A phenylalanine, set in a helix among leucines and small side chains, is the landmark of this site on an SMI1/KNR4 family protein from Streptomyces. The site also takes in nearby strands and loops, one of them notably acidic.

Target sequence: MLVFGVENQGGFFWSLLWSLDGPEADPTVWFREFDEEPIAEQEPLSGFLIQFSLFEASMSADYVALPRRLTAAQAARLTEALHLVPLRPFWPWAPTHFYVAPGLVVHVSSEDGEEFDVWAGASHRSALAPLADLPVDWIRFDG

The starting design, a 63-residue minibinder built from strands: RIYRFSLSGRDGDNYLRIELEFDVDRMTLTVDLYFYYRDEDGEPRRREYEFIYDLGDLLRFFF

Computed backbone of the complex, before any changes:
Amino acid sequence: MLVFGVENQGGFFWSLLWSLDGPEADPTVWFREFDEEPIAEQEPLSGFLIQFSLFEASMSADYVALPRRLTAAQAARLTEALHLVPLRPFWPWAPTHFYVAPGLVVHVSSEDGEEFDVWAGASHRSALAPLADLPVDWIRFDG
Amino acid sequence: RIYRFSLSGRDGDNYLRIELEFDVDRMTLTVDLYFYYRDEDGEPRRREYEFIYDLGDLLRFFF
Repeated sequence: MLVFGVENQGGFFWSLLWSLDGPEADPTVWFREFDEEPIAEQEPLSGFLIQFSLFEASMSADYVALPRRLTAAQAARLTEALHLVPLRPFWPWAPTHFYVAPGLVVHVSSEDGEEFDVWAGASHRSALAPLADLPVDWIRFDG
Repeated sequence: RIYRFSLSGRDGDNYLRIELEFDVDRMTLTVDLYFYYRDEDGEPRRREYEFIYDLGDLLRFFF
């Protein structure tokens, strides 16, 4: 197994089986906590790298919109004007989907399909404008 | 704004380097993969791949 990604506190890592076929093989990405059995990510390397880039960009963004937990209706309302990235869920513990618009990455997760955690990261304040009038309880809204 | 990330790992003589560049304003992701290995004769080799994703229209991919 080739380890290519480690969480910055060392709590988990991602790995793949090396192949001379390189990306043509599009290998399974394995998620592993320390001393636990590995779990396959639902996307192979190609889709995983898209998800990783979106996640990291949203978490590194200078401008943030963070609501308290949403209902399904609120989450649907929040994402309705955004582009769904059509990949299988990211992250084994809390399946996560990504939505994008110019300057904006939003990730939405739910363990139970009833309560939703949302994080919106934007490169500039006006990219948050689609979210400005939503009837949600904002913990942070930099727009 | 352009975000850049690097990932890398090694397994024996095999080395993988991944360079990610995400232009969030254009919704464009560029992925560069570098595979380092030794061939049957023990000679060091490298293979490079580049993928470009338009996240607003995932029906198109570029190299």

Every structure and change in binding described here is a computational prediction rather than an observation. Each variant is made from the best design so far and compared with it.

## Variant 1: S8Q/L20V/L58I

The binder's Ser8 grazes target Val3 and Phe4, its Leu20 rests on the landmark Phe52, and its Leu58 meets Pro86. If the binder undergoes S8Q/L20V/L58I, the complex is predicted to form far less readily. Gln8 and Ile58 keep their predecessors' partners, but Val20 only brushes target Ser53. Lost cover over Phe52 is a plausible cause.

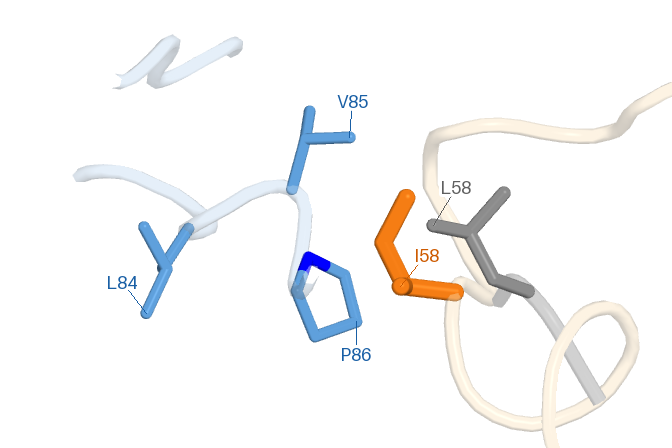
L58I beside target Leu84, Val85 and Pro86, with the old side chain gray, the new one orange and the target's residues blue. Only one of the repeated predictions is pictured each time, with dashes for its possible hydrogen bonds; the description keeps to bonds found in a majority of the models.

## Variant 2: Y3L/D25E/M27V

Binder Tyr3 lies on target Ala57 and Ser60, Asp25 hydrogen-bonds to target Ser123 and His124, and Met27 covers target Val100 through Pro102. Once Y3L/D25E/M27V is introduced, the modelled interaction weakens greatly. No reliable bound arrangement emerges, so contacts cannot explain the loss.

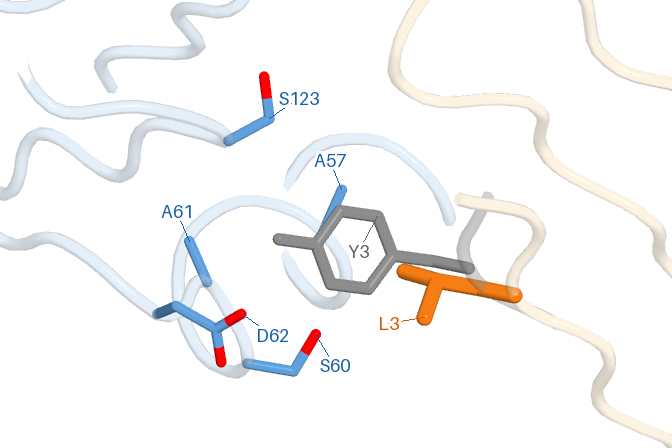
Y3L with target Ala57, Ser60 and Ala61.

## Variant 3: S8E/D32T/Y53R

Binder Ser8 skims target Val3 and Phe4, Asp32 has no lasting partner, and Tyr53 leans on target Ile50. S8E/D32T/Y53R is expected to weaken binding sharply. The binder's placement becomes uncertain, though putting a charge where a ring met nonpolar Ile50 may contribute.

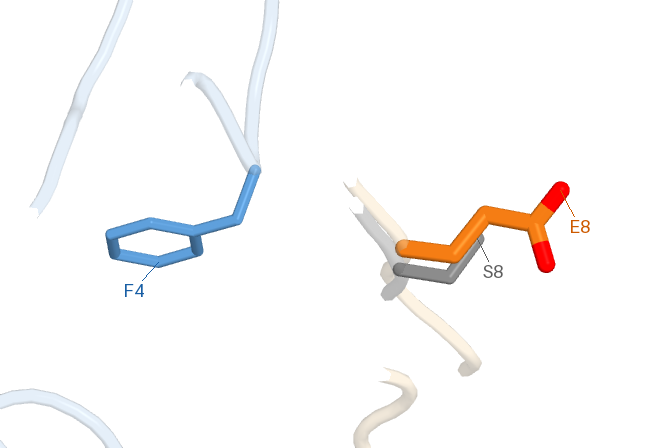
S8E near target Phe4.

## Variant 4: F5I/I18L/L33K

Binder Phe5 spans target Ser53, Glu56 and Ala57, Ile18 bridges target Phe4 and Leu49, and Leu33 meets target Pro23. Introduce F5I/I18L/L33K and the result is a steep decline in predicted binding. Without a dependable structure, the lost ring, altered branching and added charge all remain possible causes.

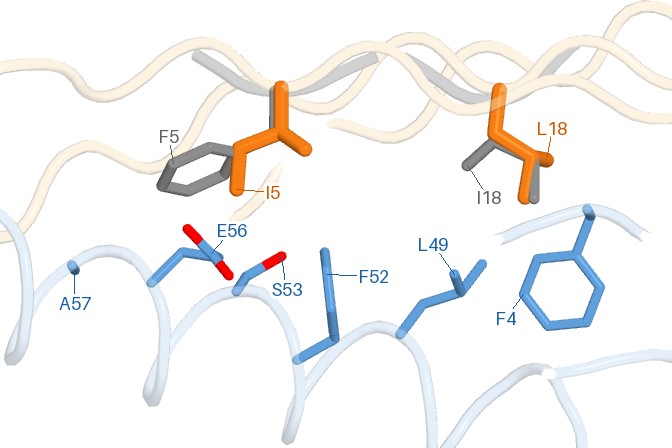
F5I and I18L among target Phe4, Leu49, Phe52, Ser53, Glu56 and Ala57.

## Variant 5: Y3F/F22L/Y37W

Binder Tyr3 sits on target Ala57 and Ser60, Phe22 on target Leu54, Ala57 and Val105, and Tyr37 on target Leu20. If the binder undergoes Y3F/F22L/Y37W, the complex is predicted to form more readily, and all three replacements are carried forward.

Phe3 adds target Ala61 to its partners, Leu22 retains only Leu54, and Trp37 shifts to target Gly22 and Pro23. Shedding a hydroxyl may suit the alanine-rich patch, and a broad indole can lie flat against glycine and proline, but no single contribution is isolated.

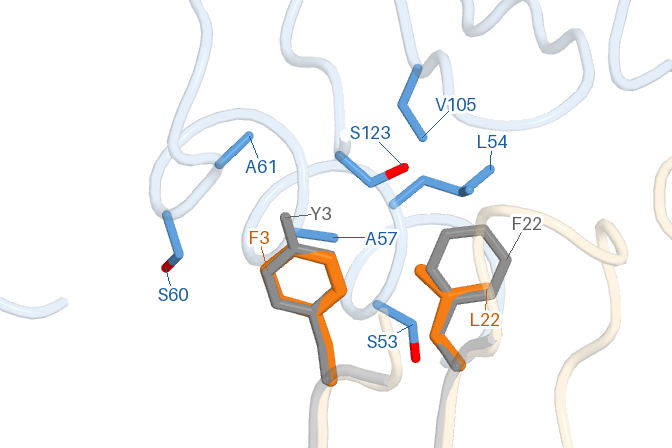
Y3F and F22L with target Leu54, Ala57, Ser60, Ala61 and Val105.

## Variant 6: R10V/D25Q/M27I

Binder Arg10 brushes target Leu2 and Val3, Asp25 bonds to target Ser123 and His124, and Met27 covers target His83 and Val100 through Pro102. Once R10V/D25Q/M27I is introduced, the computed interaction weakens. Val10 stays peripheral, Ile27 loses His83, and Gln25 settles on Pro102 without the old hydrogen bonds, which probably depend on aspartate's short reach and charge.

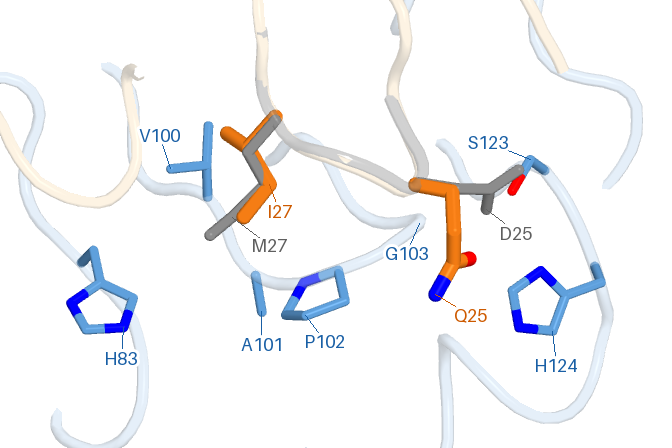
M27I and D25Q with target His83, Val100, Pro102, Ser123 and His124.

## Variant 7: L7E/V24W/Y36K

Binder Leu7 nestles against target Phe4 and Phe52, Val24 meets target Gly103 and Leu104, and Tyr36 grazes target Trp18. L7E/V24W/Y36K is expected to weaken binding greatly. Trp24 keeps a backbone hydrogen bond to Gly103 and spreads over more surface, while Lys36 stays marginal. Glu7, however, leaves Phe52 and scarcely reaches Phe4. A carboxylate at this aromatic patch may cost more than any added packing repays.

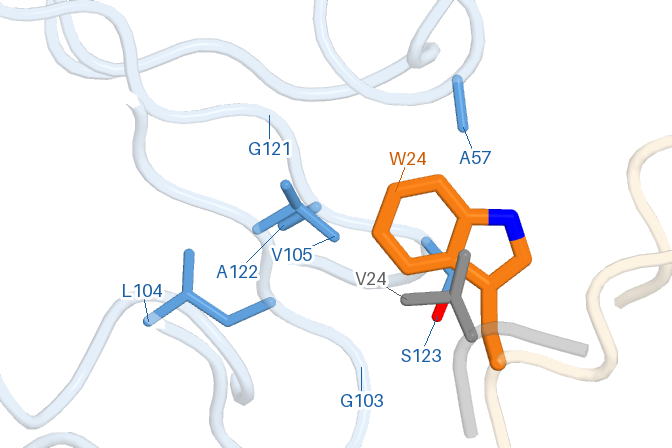
V24W among target Ala57, Gly103, Leu104, Val105 and Ser123.

## Variant 8: V24L/M27N/L58G

Binder Val24 adjoins target Gly103 and Leu104, Met27 covers target His83 and Val100 through Pro102, and Leu58 lies on target Val85 and Pro86. Introduce V24L/M27N/L58G and there is essentially no shift in predicted binding, so the replacements are not kept. Leu24 preserves the Gly103 backbone bond, Asn27 hydrogen-bonds to the backbone of target Ala101, and Gly58's backbone bonds to His83. These polar contacts may offset lost packing.

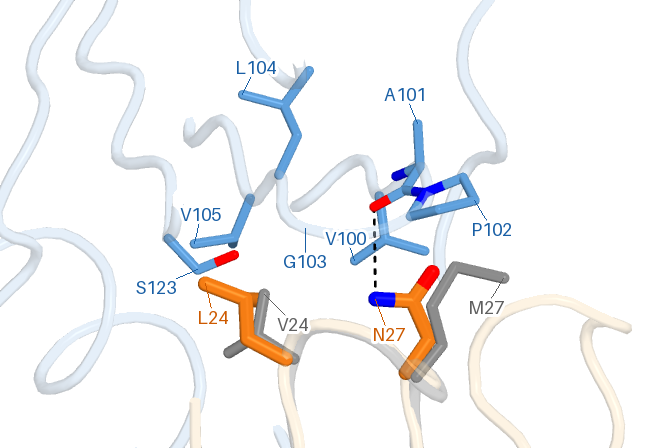
V24L and M27N along target Val100 through Val105.

## Variant 9: L7I/L22E/F62A

Binder Leu7 contacts target Phe4 and Phe52, Leu22 presses on target Leu54, and Phe62 skims target Leu87. If the binder undergoes L7I/L22E/F62A, the modelled complex forms much less readily. Ile7 keeps both aromatic partners and Ala62 has none, while Glu22 sits only loosely against the target helix. Charge on this largely nonpolar surface is the likeliest liability.

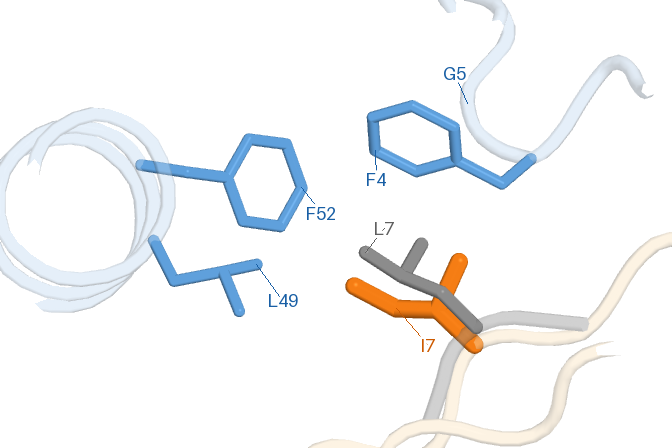
L7I with target Phe4, Gly5, Leu49 and Phe52.

## Variant 10: M27R/V31S/L58I

Binder Met27 lies across target His83 and Val100 through Pro102, Val31 brushes target Leu49, and Leu58 meets target Val85 and Pro86. Once M27R/V31S/L58I is introduced, the predicted interaction weakens severely. Ser31 stays marginal and Ile58 touches target Ile50 and Pro86, but Arg27 hardly reaches Val100. Binder Val24 and Asp25 lose their bonds to target Gly103 and His124, suggesting that arginine unsettles the neighbouring loop.

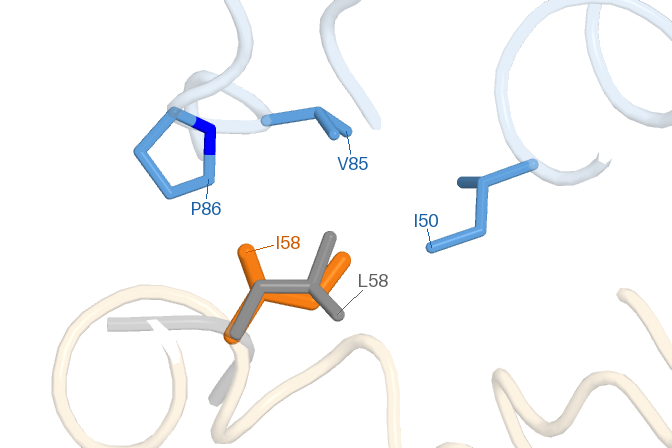
L58I beside target Ile50, Val85 and Pro86.

## Variant 11: L33E/E40R/D57T

Binder Leu33 now rests on target Leu45, Glu40 lies near the like charge of target Asp21, and Asp57 has no regular partner. L33E/E40R/D57T is expected to improve binding, and all three replacements join the best design so far.

Arg40 forms a salt bridge with Asp21, whereas Glu33 only grazes target Leu45 and Leu49, and Thr57 stays clear. Turning repulsion into attraction is the natural explanation, although E40R is never tested alone.

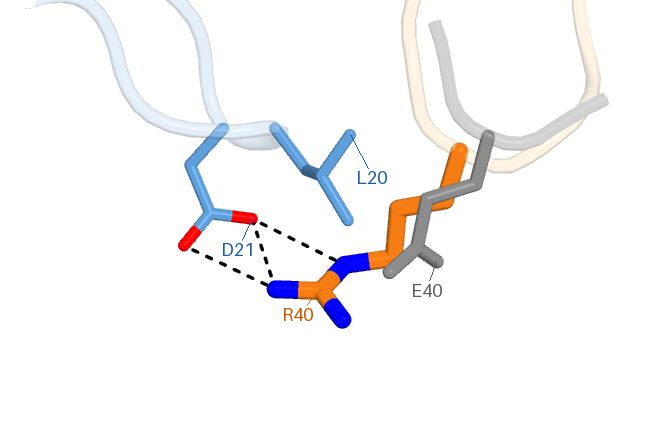
E40R beside target Leu20 and Asp21.

## Variant 12: Y15W/Y53K/L55F

Binder Tyr15 skims target Leu2 and Trp18, Tyr53 covers target Ile50, and Leu55 loosely borders target Ile50, Leu54, Val85 and Val100. Introduce Y15W/Y53K/L55F and a large decline in computed binding follows. Trp15 remains peripheral, Phe55 finds target Val85 and Pro86, and Lys53 loses contact. Binder Arg40 also switches from target Asp21 to Glu24. As in variant 3, a cation seems a poor substitute for the ring over Ile50.

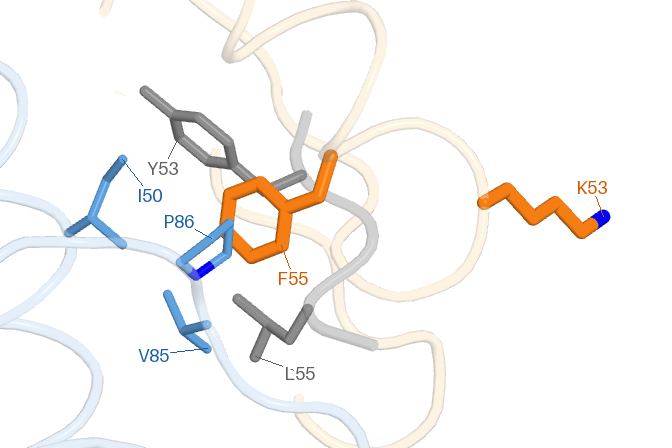
L55F and Y53K with target Ile50, Val85 and Pro86, the old binder superimposed on the new pose.

## Variant 13: R47Y/L55G/L58M

Binder Arg47 hydrogen-bonds to the backbone of target Pro23 and Glu24, Leu55 edges the patch around target Leu54, and Leu58 rests on target Pro86 and Leu87. If the binder undergoes R47Y/L55G/L58M, the complex is predicted to form far less readily. Met58 adds target Ile50, but Tyr47 and Gly55 make no lasting contact. Lost hydrogen bonds and a more flexible binder loop may both matter.

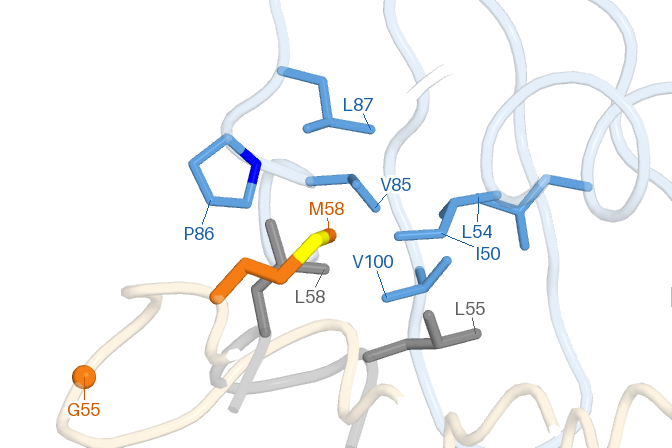
L58M and L55G with target Ile50, Leu54, Pro86 and Leu87.

## Variant 14: R1K/F5P/L55Q

Binder Arg1 pairs with target Asp62 and touches Ser123, Phe5 covers target Phe52, Ser53, Glu56 and Ala57, and Leu55 skirts the target's Leu54 patch. Once R1K/F5P/L55Q is introduced, the modelled interaction weakens. Lys1 keeps only the salt bridge, Pro5 retains just Phe52 and Glu56, and Gln55 disengages. Proline covers less helix and, lacking an amide hydrogen, may disturb its own strand.

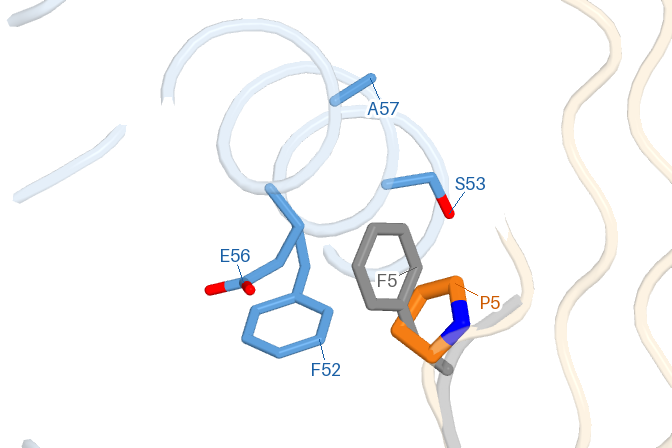
F5P against target Phe52, Ser53, Glu56 and Ala57.

## Variant 15: V24F/E33K/R60H

Binder Val24 lies along target Gly103 through Val105, Glu33 grazes target Leu45 and Leu49, and Arg60 brushes target Ser46. V24F/E33K/R60H is expected to weaken binding. Lys33 settles on both leucines, His60 loses contact, and Phe24 covers more surface but forfeits the Gly103 backbone bond. Binder Asp25 and Met27 also lose contacts, so the ring may displace this loop.

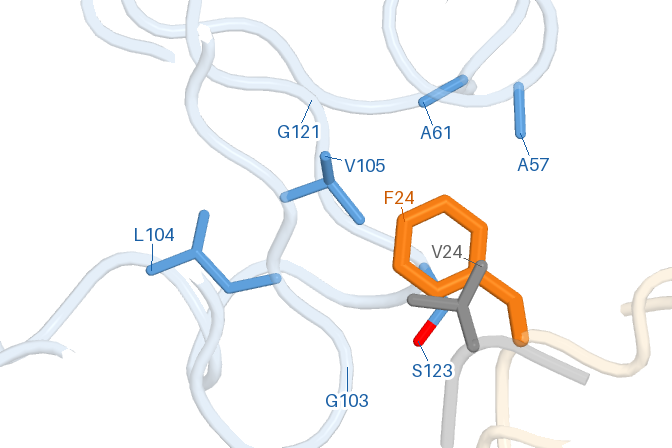
V24F among target Ala57, Gly103, Leu104, Val105 and Ser123.

## Variant 16: M27N/Y49H/L58V

Binder Met27 covers target Val100 through Pro102, Tyr49 skims target Ala25, and Leu58 meets target Pro86 and Leu87. Introduce M27N/Y49H/L58V and predicted binding stays about the same, so the best design so far stands. His49 and Val58 lack steady partners, but Asn27 again bonds to the backbone of target Ala101, and binder Gly56 bonds to target His83. Hydrogen bonds may once more compensate for packing.

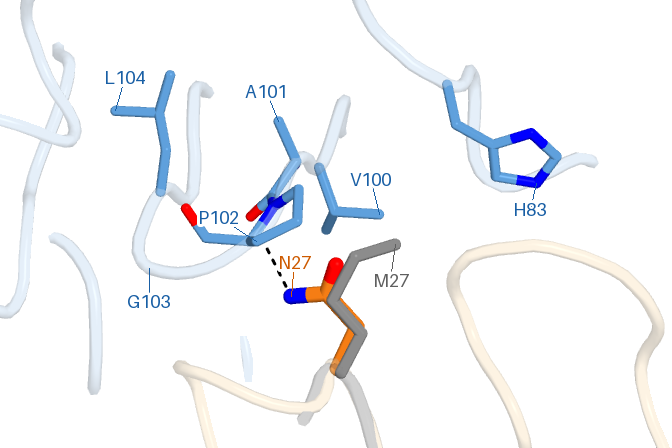
M27N with target His83, Val100, Ala101 and Pro102.

## What this target wants

The best design overall combines Y3F/F22L/Y37W with L33E/E40R/D57T. It is predicted to bind better than the start, with a confidently modelled interface.

Final sequence: RIFRFSLSGRDGDNYLRIELELDVDRMTLTVDEYFYWRDRDGEPRRREYEFIYDLGTLLRFFF

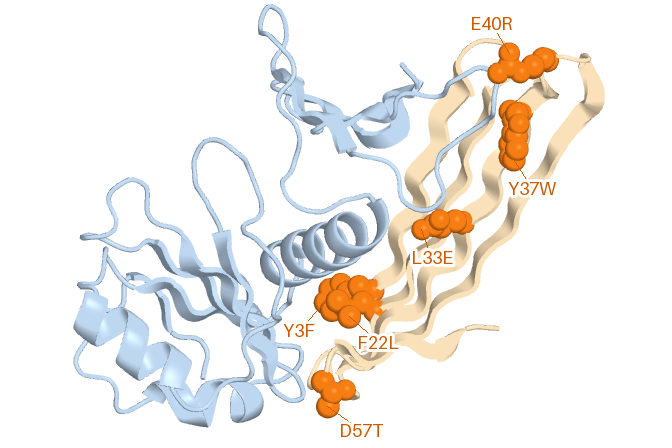
The final complex, with the target pale blue, the binder pale orange and side chains that differ from the start as orange spheres.

Because the replacements come in groups, preferences at single positions are inferences. The predictions favor a nonpolar centre: binder Phe3 and Phe5 along the target helix, Leu7 and Leu20 on target Phe52, Leu22 on target Leu54, and Tyr53 on target Ile50. At the target's acidic loop they favor a broad ring at binder position 37, a positive charge at 40 facing Asp21, and an arginine at 47 donating hydrogen bonds to the backbone.

Near target Gly103, fit appears to matter more than area. The predictions favor valine or leucine at binder position 24, aspartate at 25, and either methionine for packing or asparagine for hydrogen bonding at 27. They disfavor aromatic bulk at 24, arginine at 27, smaller side chains at 5 and 20, and charges at 7, 22 and 53, where the target presents nonpolar surface.